# Mutating a minibinder against an oxidoreductase

The covered surface ran from a glycine-rich loop, across hydrophobic side chains on neighbouring strands and helices, to a lysine-bearing loop. It belonged to a 2-oxoacid:acceptor oxidoreductase family protein from Oscillospiraceae, and the binder was a helical protein of 72 residues. Every structure and effect described here was computed by modelling, not measured.

Target sequence: MVNEKLIVAGFGGQGVLMIGKMVAISGMENGLEVSWLPSYGSEMRGGTASCSVNLSTDPVDSPTILKPTALIILNLPSLLKYESWAVPGARMLLNSSLVEEEPTRTDIRVYKIPFNELATRAGNERAMNMLVAGAYAAITGYITLENLCDAIDHTFVDSKAKYAEGNRKMAELGYKYAKEHFPE

Starting binder: MTEYEKELEKQAVAMSRKAAKKNGLKLSKAQQEEAKLLVNAYRVDMGGYPAQEVLETVAEDIVFLAKLAQRQ

Computed backbone of the complex, before any changes:
Amino acid sequence: MVNEKLIVAGFGGQGVLMIGKMVAISGMENGLEVSWLPSYGSEMRGGTASCSVNLSTDPVDSPTILKPTALIILNLPSLLKYESWAVPGARMLLNSSLVEEEPTRTDIRVYKIPFNELATRAGNERAMNMLVAGAYAAITGYITLENLCDAIDHTFVDSKAKYAEGNRKMAELGYKYAKEHFPE
Amino acid sequence: MTEYEKELEKQAVAMSRKAAKKNGLKLSKAQQEEAKLLVNAYRVDMGGYPAQEVLETVAEDIVFLAKLAQRQ
């Protein structure tokens, strides 16, 4: 039984929208009902980009998410905006490369991952978004690494085919990192 | 809005309509307006990517969103 309400938020340029898209496509390939709602325009005022993703065993009623069960938080403004929205017991993947501040909630599960540093060490800063998606798959199990790699292969085609291998490797790296550091 | 940004919006709509047709879909006016919103978001979120790759991504997303809307 799956009823995931995911918000992904960060700076523009971090590939936030693509993270959500890959999660949604992967969830659909895993037999789930999905929605993906990118946020536009209004986020430019704070420099924040965001999107909402539902993954569910049941039909999705609304793509809008007010009480997320999971947060992917890539910068401080996103932490400050979205932390209070999360339900008790929600999962938060927190980019420790850019957010040194501690979440104030004590009733959520925080997974600190140095996404920017890992992407830099791997030599592929552009594909940090795939590293994030891979970590999400490992932590939640709602999408598989196989589903995610298939989604990458089907998305990065034609003129973008040159990114597919690097994106797969980054997704695998994020998945492996999260499995090693958060084995449950 | 710059002439470059206006041109990018026109190309996003055109590419999205072409991709939708290839998938048996006809985009509503609202969906065509959404393509403009997406290309402007991706111009920022895919900064550093060639414009053609940005436009292809927008068109793919519009088709994906249109297919999801059919499922309700």
């Amino acid at each position: 039984m799956v009823n995931e309400k995911l918000i992904v938020a960060g700076f523009g340029g971090q590939g936030v929208l693509m993270i959500g898209k890959m999660v949604a496509i992967s969830g659909m390939e895993n037999g789930l009902e999905v929605s993906w709602l990118p946020s536009y325009g209004s986020e430019m005022r704070g420099g924040t980009a965001s999107c909402s993703v539902n993954l569910s065993t049941d039909p999705v009623d609304s793509p809008t998410i007010l009480k997320p069960t999971a947060l992917i938080i890539l910068n401080l403004p996103s932490l400050l905006k979205y932390e209070s929205w999360a339900v008790p017991g929600a999962r938060m993947l927190l980019n420790s490369s850019l957010v040194e501040e501690e979440p104030t909630r004590t009733d959520i599960r925080v997974y600190k991952i140095p996404f920017n540093e890992l992407a830099t060490r791997a030599g592929n800063e552009r594909a940090m978004n795939m590293l994030v998606a891979g970590a999400y798959a490992a932590i939640t199990g709602y999408i598989t690494l196989e589903n995610l790699c298939d989604a990458i292969d089907h998305t990065f085609v034609d003129s973008k085919a040159k990114y597919a291998e690097g994106n797969r490797k980054m997704a695998e790296l994020g998945y492996k990192y999260a499995k090693e550091h958060f084995p449950e | 809005m710059t002439e470059y940004e206006k041109e990018l919006e026109k190309q996003a709509v055109a590419m999205s309509r072409k991709a939708a047709k290839k998938n048996g879909l006809k985009l509503s006016k609202a969906q065509q307006e959404e393509a403009k919103l997406l290309v402007n978001a991706y111009r920022v979120d895919m900064g550093g990517y060639p414009a053609q790759e940005v436009l292809e991504t927008v068109a793919e997303d519009i088709v994906f969103l249109a297919k999801l809307a059919q499922r309700q």

Each variant carried two binder mutations and was compared with the working design, the best so far. Because mutations came in pairs, their individual effects remained uncertain.

## Helix 3 and its neighbours

The first variant combined p.Leu37Tyr with p.Glu53Lys. Leu37 had rested on target Tyr40, while Glu53 had touched target Lys160, formed a salt bridge with Lys162 and hydrogen-bonded to Tyr163. The pair was predicted to diminish binding sharply. Tyr37 still met Tyr40, but Lys53 kept only the Lys160 contact, probably a poor place for another positive charge.

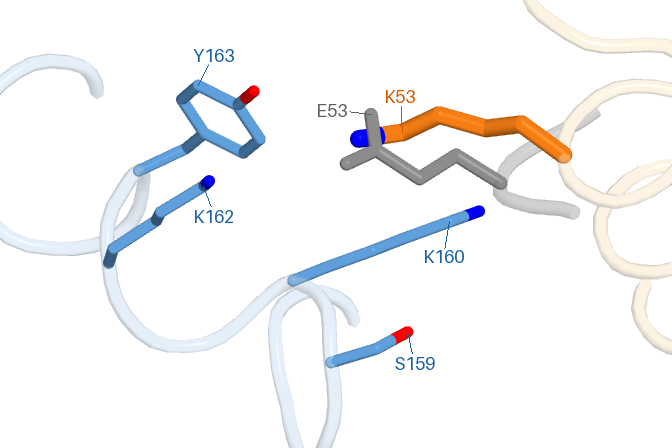
The p.Glu53Lys site near target Lys160, Lys162 and Tyr163, with the old side chain gray, the new one orange and target residues blue. Here and below, any dashes link polar atoms that lie close in one sampled model; a bond that most other predictions lack is treated as absent in the text.

Next came p.Glu60Asp and p.Leu65Asn. Glu60 had formed salt bridges with target Lys21 and Lys160, and Leu65 had leaned on target Trp36. This variant scored above the start and became the working design. Asp60 retained only the Lys160 bridge, Asn65 grazed Trp36, and binder Phe64 traded Trp36 for Lys21. These contacts did not readily explain the gain.

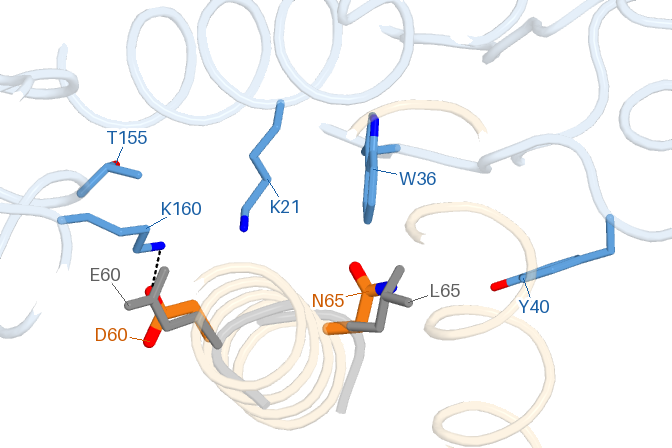
Mutations p.Glu60Asp and p.Leu65Asn with target Lys21, Trp36 and Lys160.

In p.Gln52His with p.Glu56Tyr, both original residues had faced target Ser159, Gln52 brushing it and Glu56 hydrogen-bonding to it. The result scored far below the working design. His52 stayed marginal and Tyr56 found no stable partner, suggesting that the ring could not replace the polar contact.

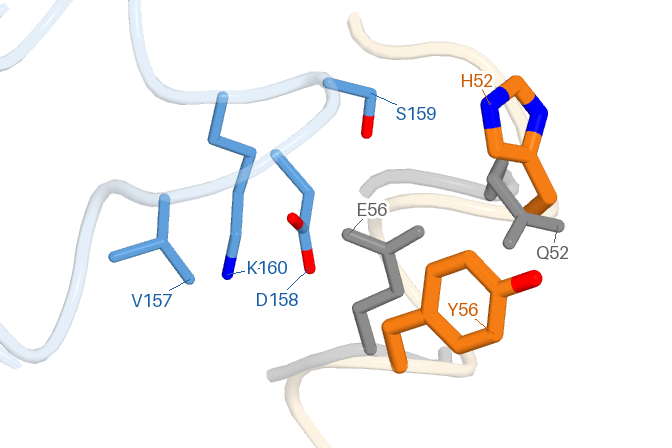
Mutations p.Glu56Tyr and p.Gln52His beside target Asp158, Ser159 and Lys160.

## The glycine-rich loop and hydrophobic patches

Binder Asp45 had hydrogen-bonded to the backbone of target Gly13, Gly15, Val16 and Leu17, and binder Leu68 had covered target Val34. Introducing p.Asp45Asn and p.Leu68Ala was predicted to diminish binding greatly. Asn45 kept only the hydrogen bond to Val16, and Ala68 lost touch. Such loops often cradle anions with their backbone NH groups, so a neutral amide probably fitted less well.

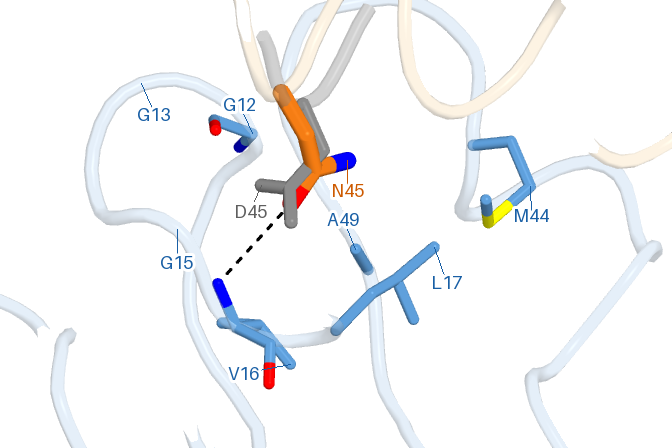
The p.Asp45Asn site at target Gly13, Gly15, Val16 and Leu17.

Another variant paired p.Leu38Ile with p.Pro50Thr. Leu38 had lain against target Pro38 and Tyr40, while Pro50 had skimmed target Tyr163. It scored below the working design. Ile38 reached only Tyr40 and Thr50 made no lasting contact; branching nearer the backbone may have cost position 38 its fit.

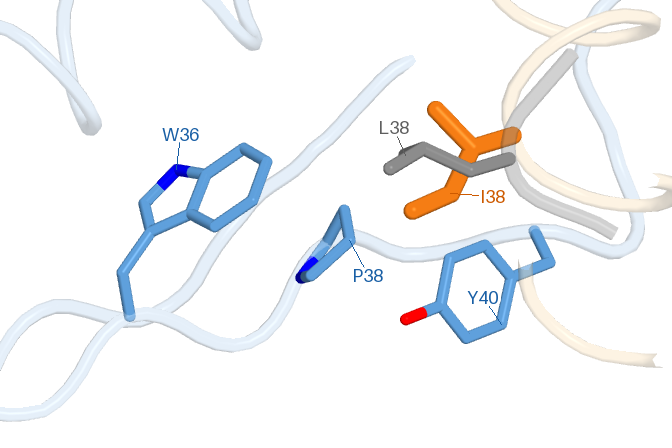
The p.Leu38Ile site with target Trp36, Pro38 and Tyr40.

The mutations p.Glu56Val and p.Phe64Leu altered the hydrogen-bond partner of target Ser159 and a ring nestled against target Lys21, Ile25 and Met28. Predicted binding diminished steeply. The model could not place this binder reliably, so lost polar bonding and reduced hydrophobic coverage were only possible explanations.

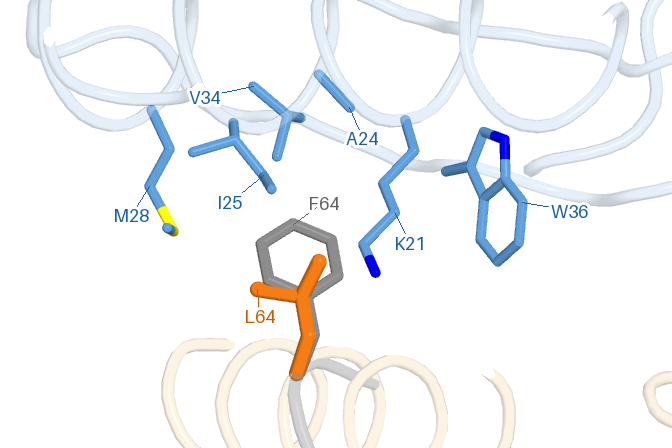
The p.Phe64Leu site among target Lys21, Ile25 and Met28.

## Around target Lys160 and Tyr40

With p.Gln11Arg and p.Asp60Gln, one mutation fell outside the interface and the other replaced the salt-bridge partner of target Lys160. Together they were predicted to boost binding, and both entered the working design. Arg11 made no consistent target contact. Gln60 hydrogen-bonded to Lys160 and to the backbone of target Thr155, also packing against that residue. An amide can both donate and accept hydrogen bonds, which plausibly suited this site.

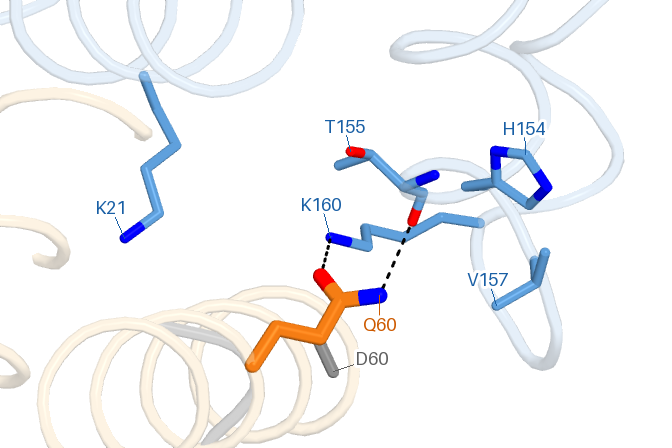
The p.Asp60Gln site with target Thr155 and Lys160.

The pair p.Leu37Glu and p.Gly48Tyr changed a leucine on target Tyr40 and a loop glycine with no regular partner. Its score fell below the working design's. Glu37 still touched Tyr40, and Tyr48 just reached target Arg126. Placing charge against the ring, or losing glycine's flexibility, may have been costly.

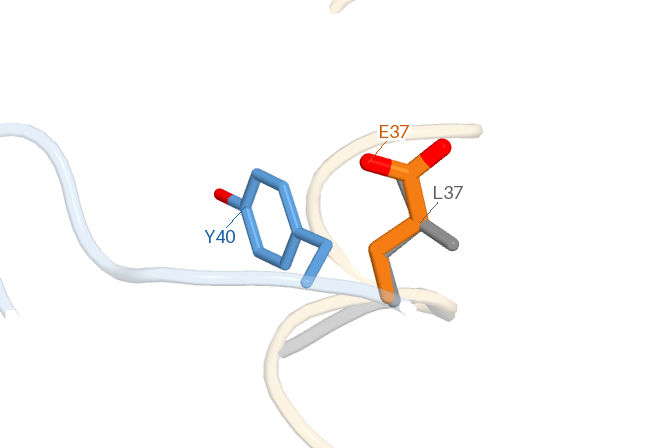
The p.Leu37Glu site beside target Tyr40.

Before p.Glu34Met and p.Gln52His, the original residues had only brushed target Tyr40 and Ser159, respectively. The variant scored far below the working design. Met34 reached target Pro38 and His52 remained peripheral, but binder Leu38 left Tyr40, and binder Val44 and Asp45 lost hydrogen bonds to the glycine-rich loop. The binder may have shifted in its site.

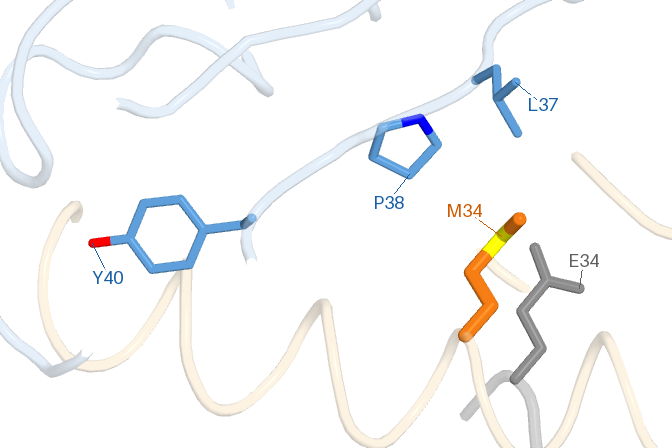
The p.Glu34Met site near target Pro38 and Tyr40.

Lysines arrived through p.Gln52Lys and p.Gln60Lys, replacing a light touch on target Ser159 and hydrogen bonds to target Thr155 and Lys160. A large drop in predicted binding followed. Lys52 packed against Ser159, but Lys60 only skirted target His154, Thr155 and Val157. Unlike glutamate, aspartate or glutamine, it could not accept a hydrogen bond from Lys160 and probably repelled it.

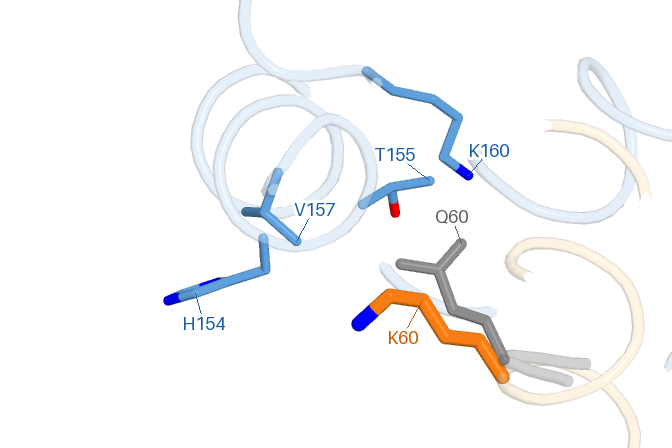
The p.Gln60Lys site near target His154, Thr155, Val157 and Lys160.

Then came p.Leu37Met and p.Glu56Ala. Leu37 had sat on target Tyr40; Glu56, although near the like-charged target Asp158, had hydrogen-bonded to Ser159's side chain and backbone. The pair was predicted to diminish binding. Met37 preserved the ring contact, whereas Ala56 scarcely reached Ser159. Those hydrogen bonds may have been worth more than relief from repulsion.

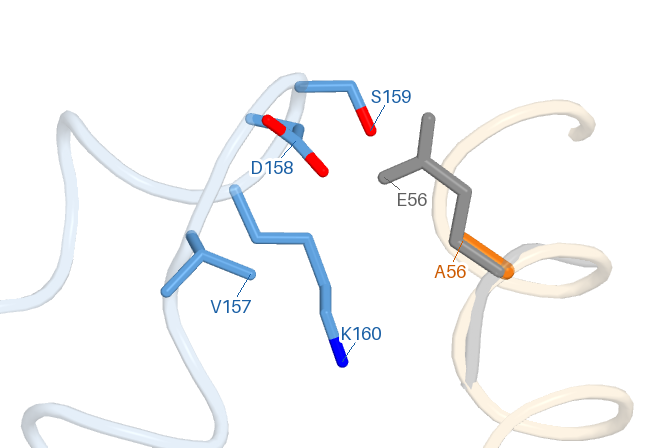
The p.Glu56Ala site beside target Asp158 and Ser159.

## Across helices 2 and 3

Binder Ala41 had touched target Met44, and binder Glu53 had engaged target Ser159, Lys160, Lys162 and Tyr163. With p.Ala41Trp and p.Glu53Ser, the design scored far lower. Trp41 contacted target Leu17, Tyr40 and Ala49, but binder Val44 lost its backbone bond to target Gly13, perhaps through crowding. Ser53 hydrogen-bonded to Ser159 while giving up Lys162 and Tyr163.

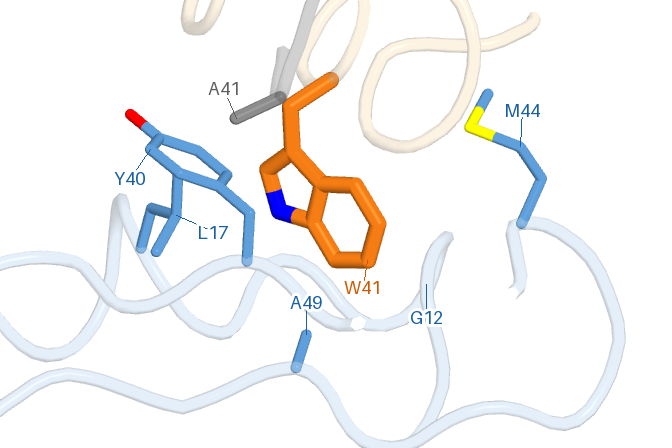
The p.Ala41Trp site among target Leu17, Tyr40, Met44 and Ala49.

The mutations p.Glu56Lys and p.Arg71Lys replaced the glutamate holding target Ser159 and an arginine at the fringe of target Met28. They were predicted to diminish binding substantially. Lys56 kept a hydrogen bond to Ser159, Lys71 had no steady partner, and binder Glu53 lost target Lys162 and Tyr163. The charge reversal may have disturbed that neighbouring network.

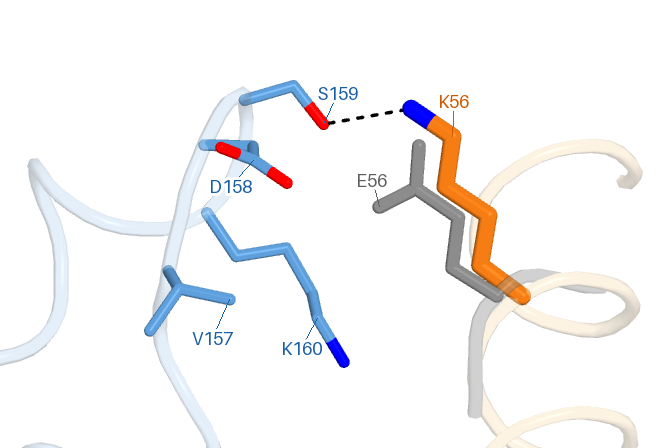
The p.Glu56Lys site near target Asp158, Ser159 and Lys160.

Both glutamates changed in p.Glu53Trp with p.Glu56His; their polar partners had been target Lys162, Tyr163 and Ser159. This variant landed far below the working design. Both rings packed on target Lys160, and Trp53 also met target Phe156, but packing apparently could not replace the salt bridge and hydrogen bonds.

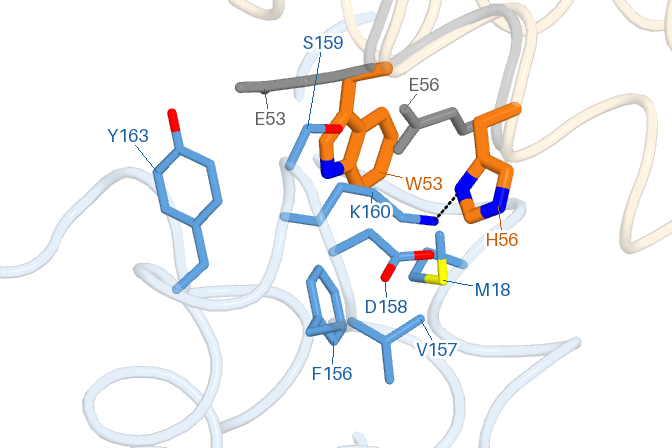
Mutations p.Glu53Trp and p.Glu56His with target Phe156, Ser159, Lys160 and Tyr163.

In p.Asp45Ser with p.Asn65Arg, the old aspartate had gripped the glycine-rich loop and the asparagine had grazed target Lys21 and Trp36. Predicted binding diminished. Ser45 hydrogen-bonded only to target Gln14's backbone, while Arg65 bonded to Trp36's backbone and lay along target Trp36, Leu37 and Pro38. Those additions probably failed to offset the missing carboxylate.

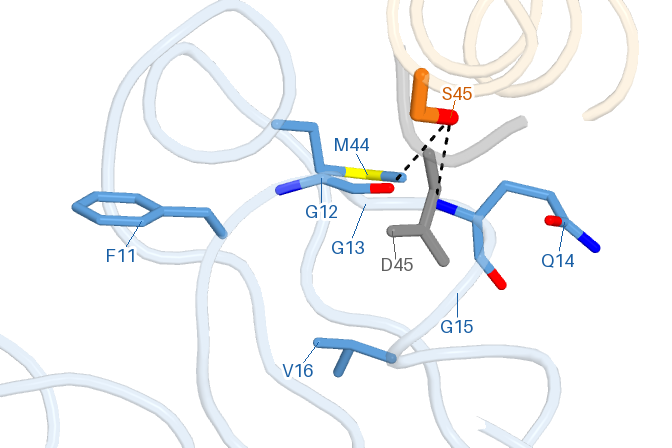
The p.Asp45Ser site at target Gly12, Gly13, Gln14 and Gly15.

Binder Leu38 had spanned target Trp36, Pro38 and Tyr40, while binder Asp61 had touched Trp36 and formed a salt bridge with target Lys21. The combination of p.Leu38Arg and p.Asp61Asn scored far below the working design. No trustworthy binding arrangement emerged. Adding charge to a hydrophobic patch and neutralizing a salt bridge were both plausible causes.

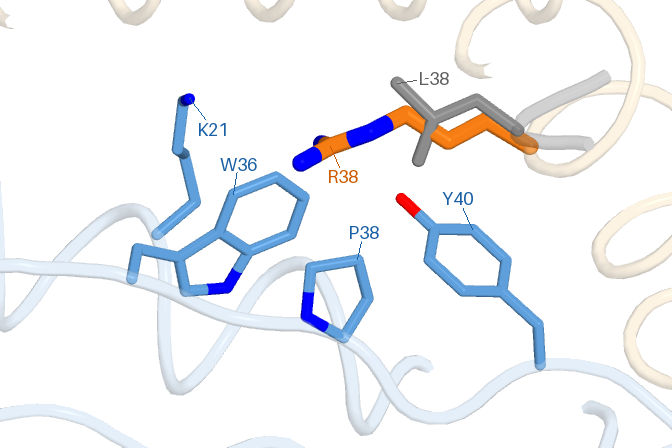
The p.Leu38Arg variant laid onto the earlier design's pose, with target Trp36, Pro38 and Tyr40.

The pair p.Glu53Met and p.Thr57Met replaced Glu53, bonded to target Lys162 and Tyr163, and Thr57, hydrogen-bonded to target Lys160. It was predicted to diminish binding severely. Met53 retained the packing contacts and Met57 reached target Met18, yet the original polar bonds vanished, as did binder Gln60's bond to Lys160. Nonpolar bulk seemed a poor substitute here.

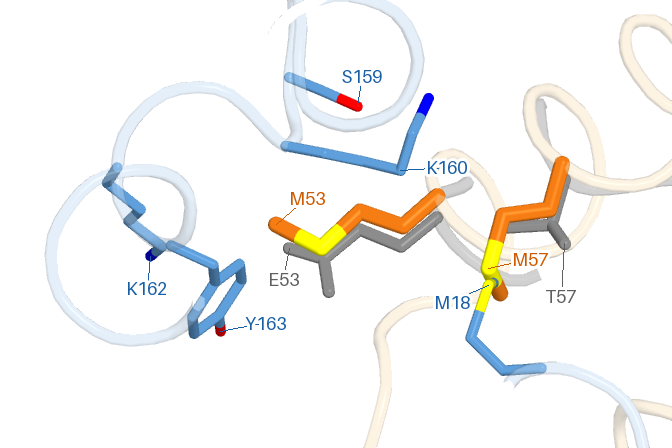
Mutations p.Glu53Met and p.Thr57Met with target Met18, Lys160, Lys162 and Tyr163.

## The whole interface

The best design carried p.Gln11Arg, p.Glu60Gln (by way of aspartate) and p.Leu65Asn. It scored far above the start, with a confidently modelled interface.

Final binder: MTEYEKELEKRAVAMSRKAAKKNGLKLSKAQQEEAKLLVNAYRVDMGGYPAQEVLETVAQDIVFNAKLAQRQ

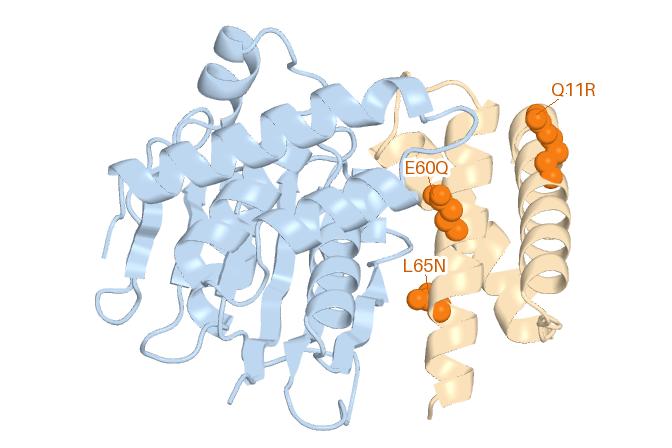
The final complex, with the target pale blue, the binder pale orange and side chains differing from the start as orange spheres.

The predictions favored a carboxylate at binder position 45 for the target's glycine-rich loop, and acids at 53, 56 and 61 for target Lys162, Ser159 and Lys21. Around target Lys160, they favored hydrogen-bonding side chains: threonine at binder position 57 and glutamine at 60, which also reached target Thr155.

Hydrophobic coverage came from binder Leu37 and Leu38 on the target's Trp36, Pro38 and Tyr40 patch, binder Phe64 on target Ile25 and Met28, and binder Leu68 on target Val34. Within the limits of paired mutations, the predictions favored keeping these residues and a small side chain at 41. They argued against neutralizing Asp45, charging the hydrophobic patch, or placing lysines or nonpolar bulk where the binder met the target's Ser159 and Lys160.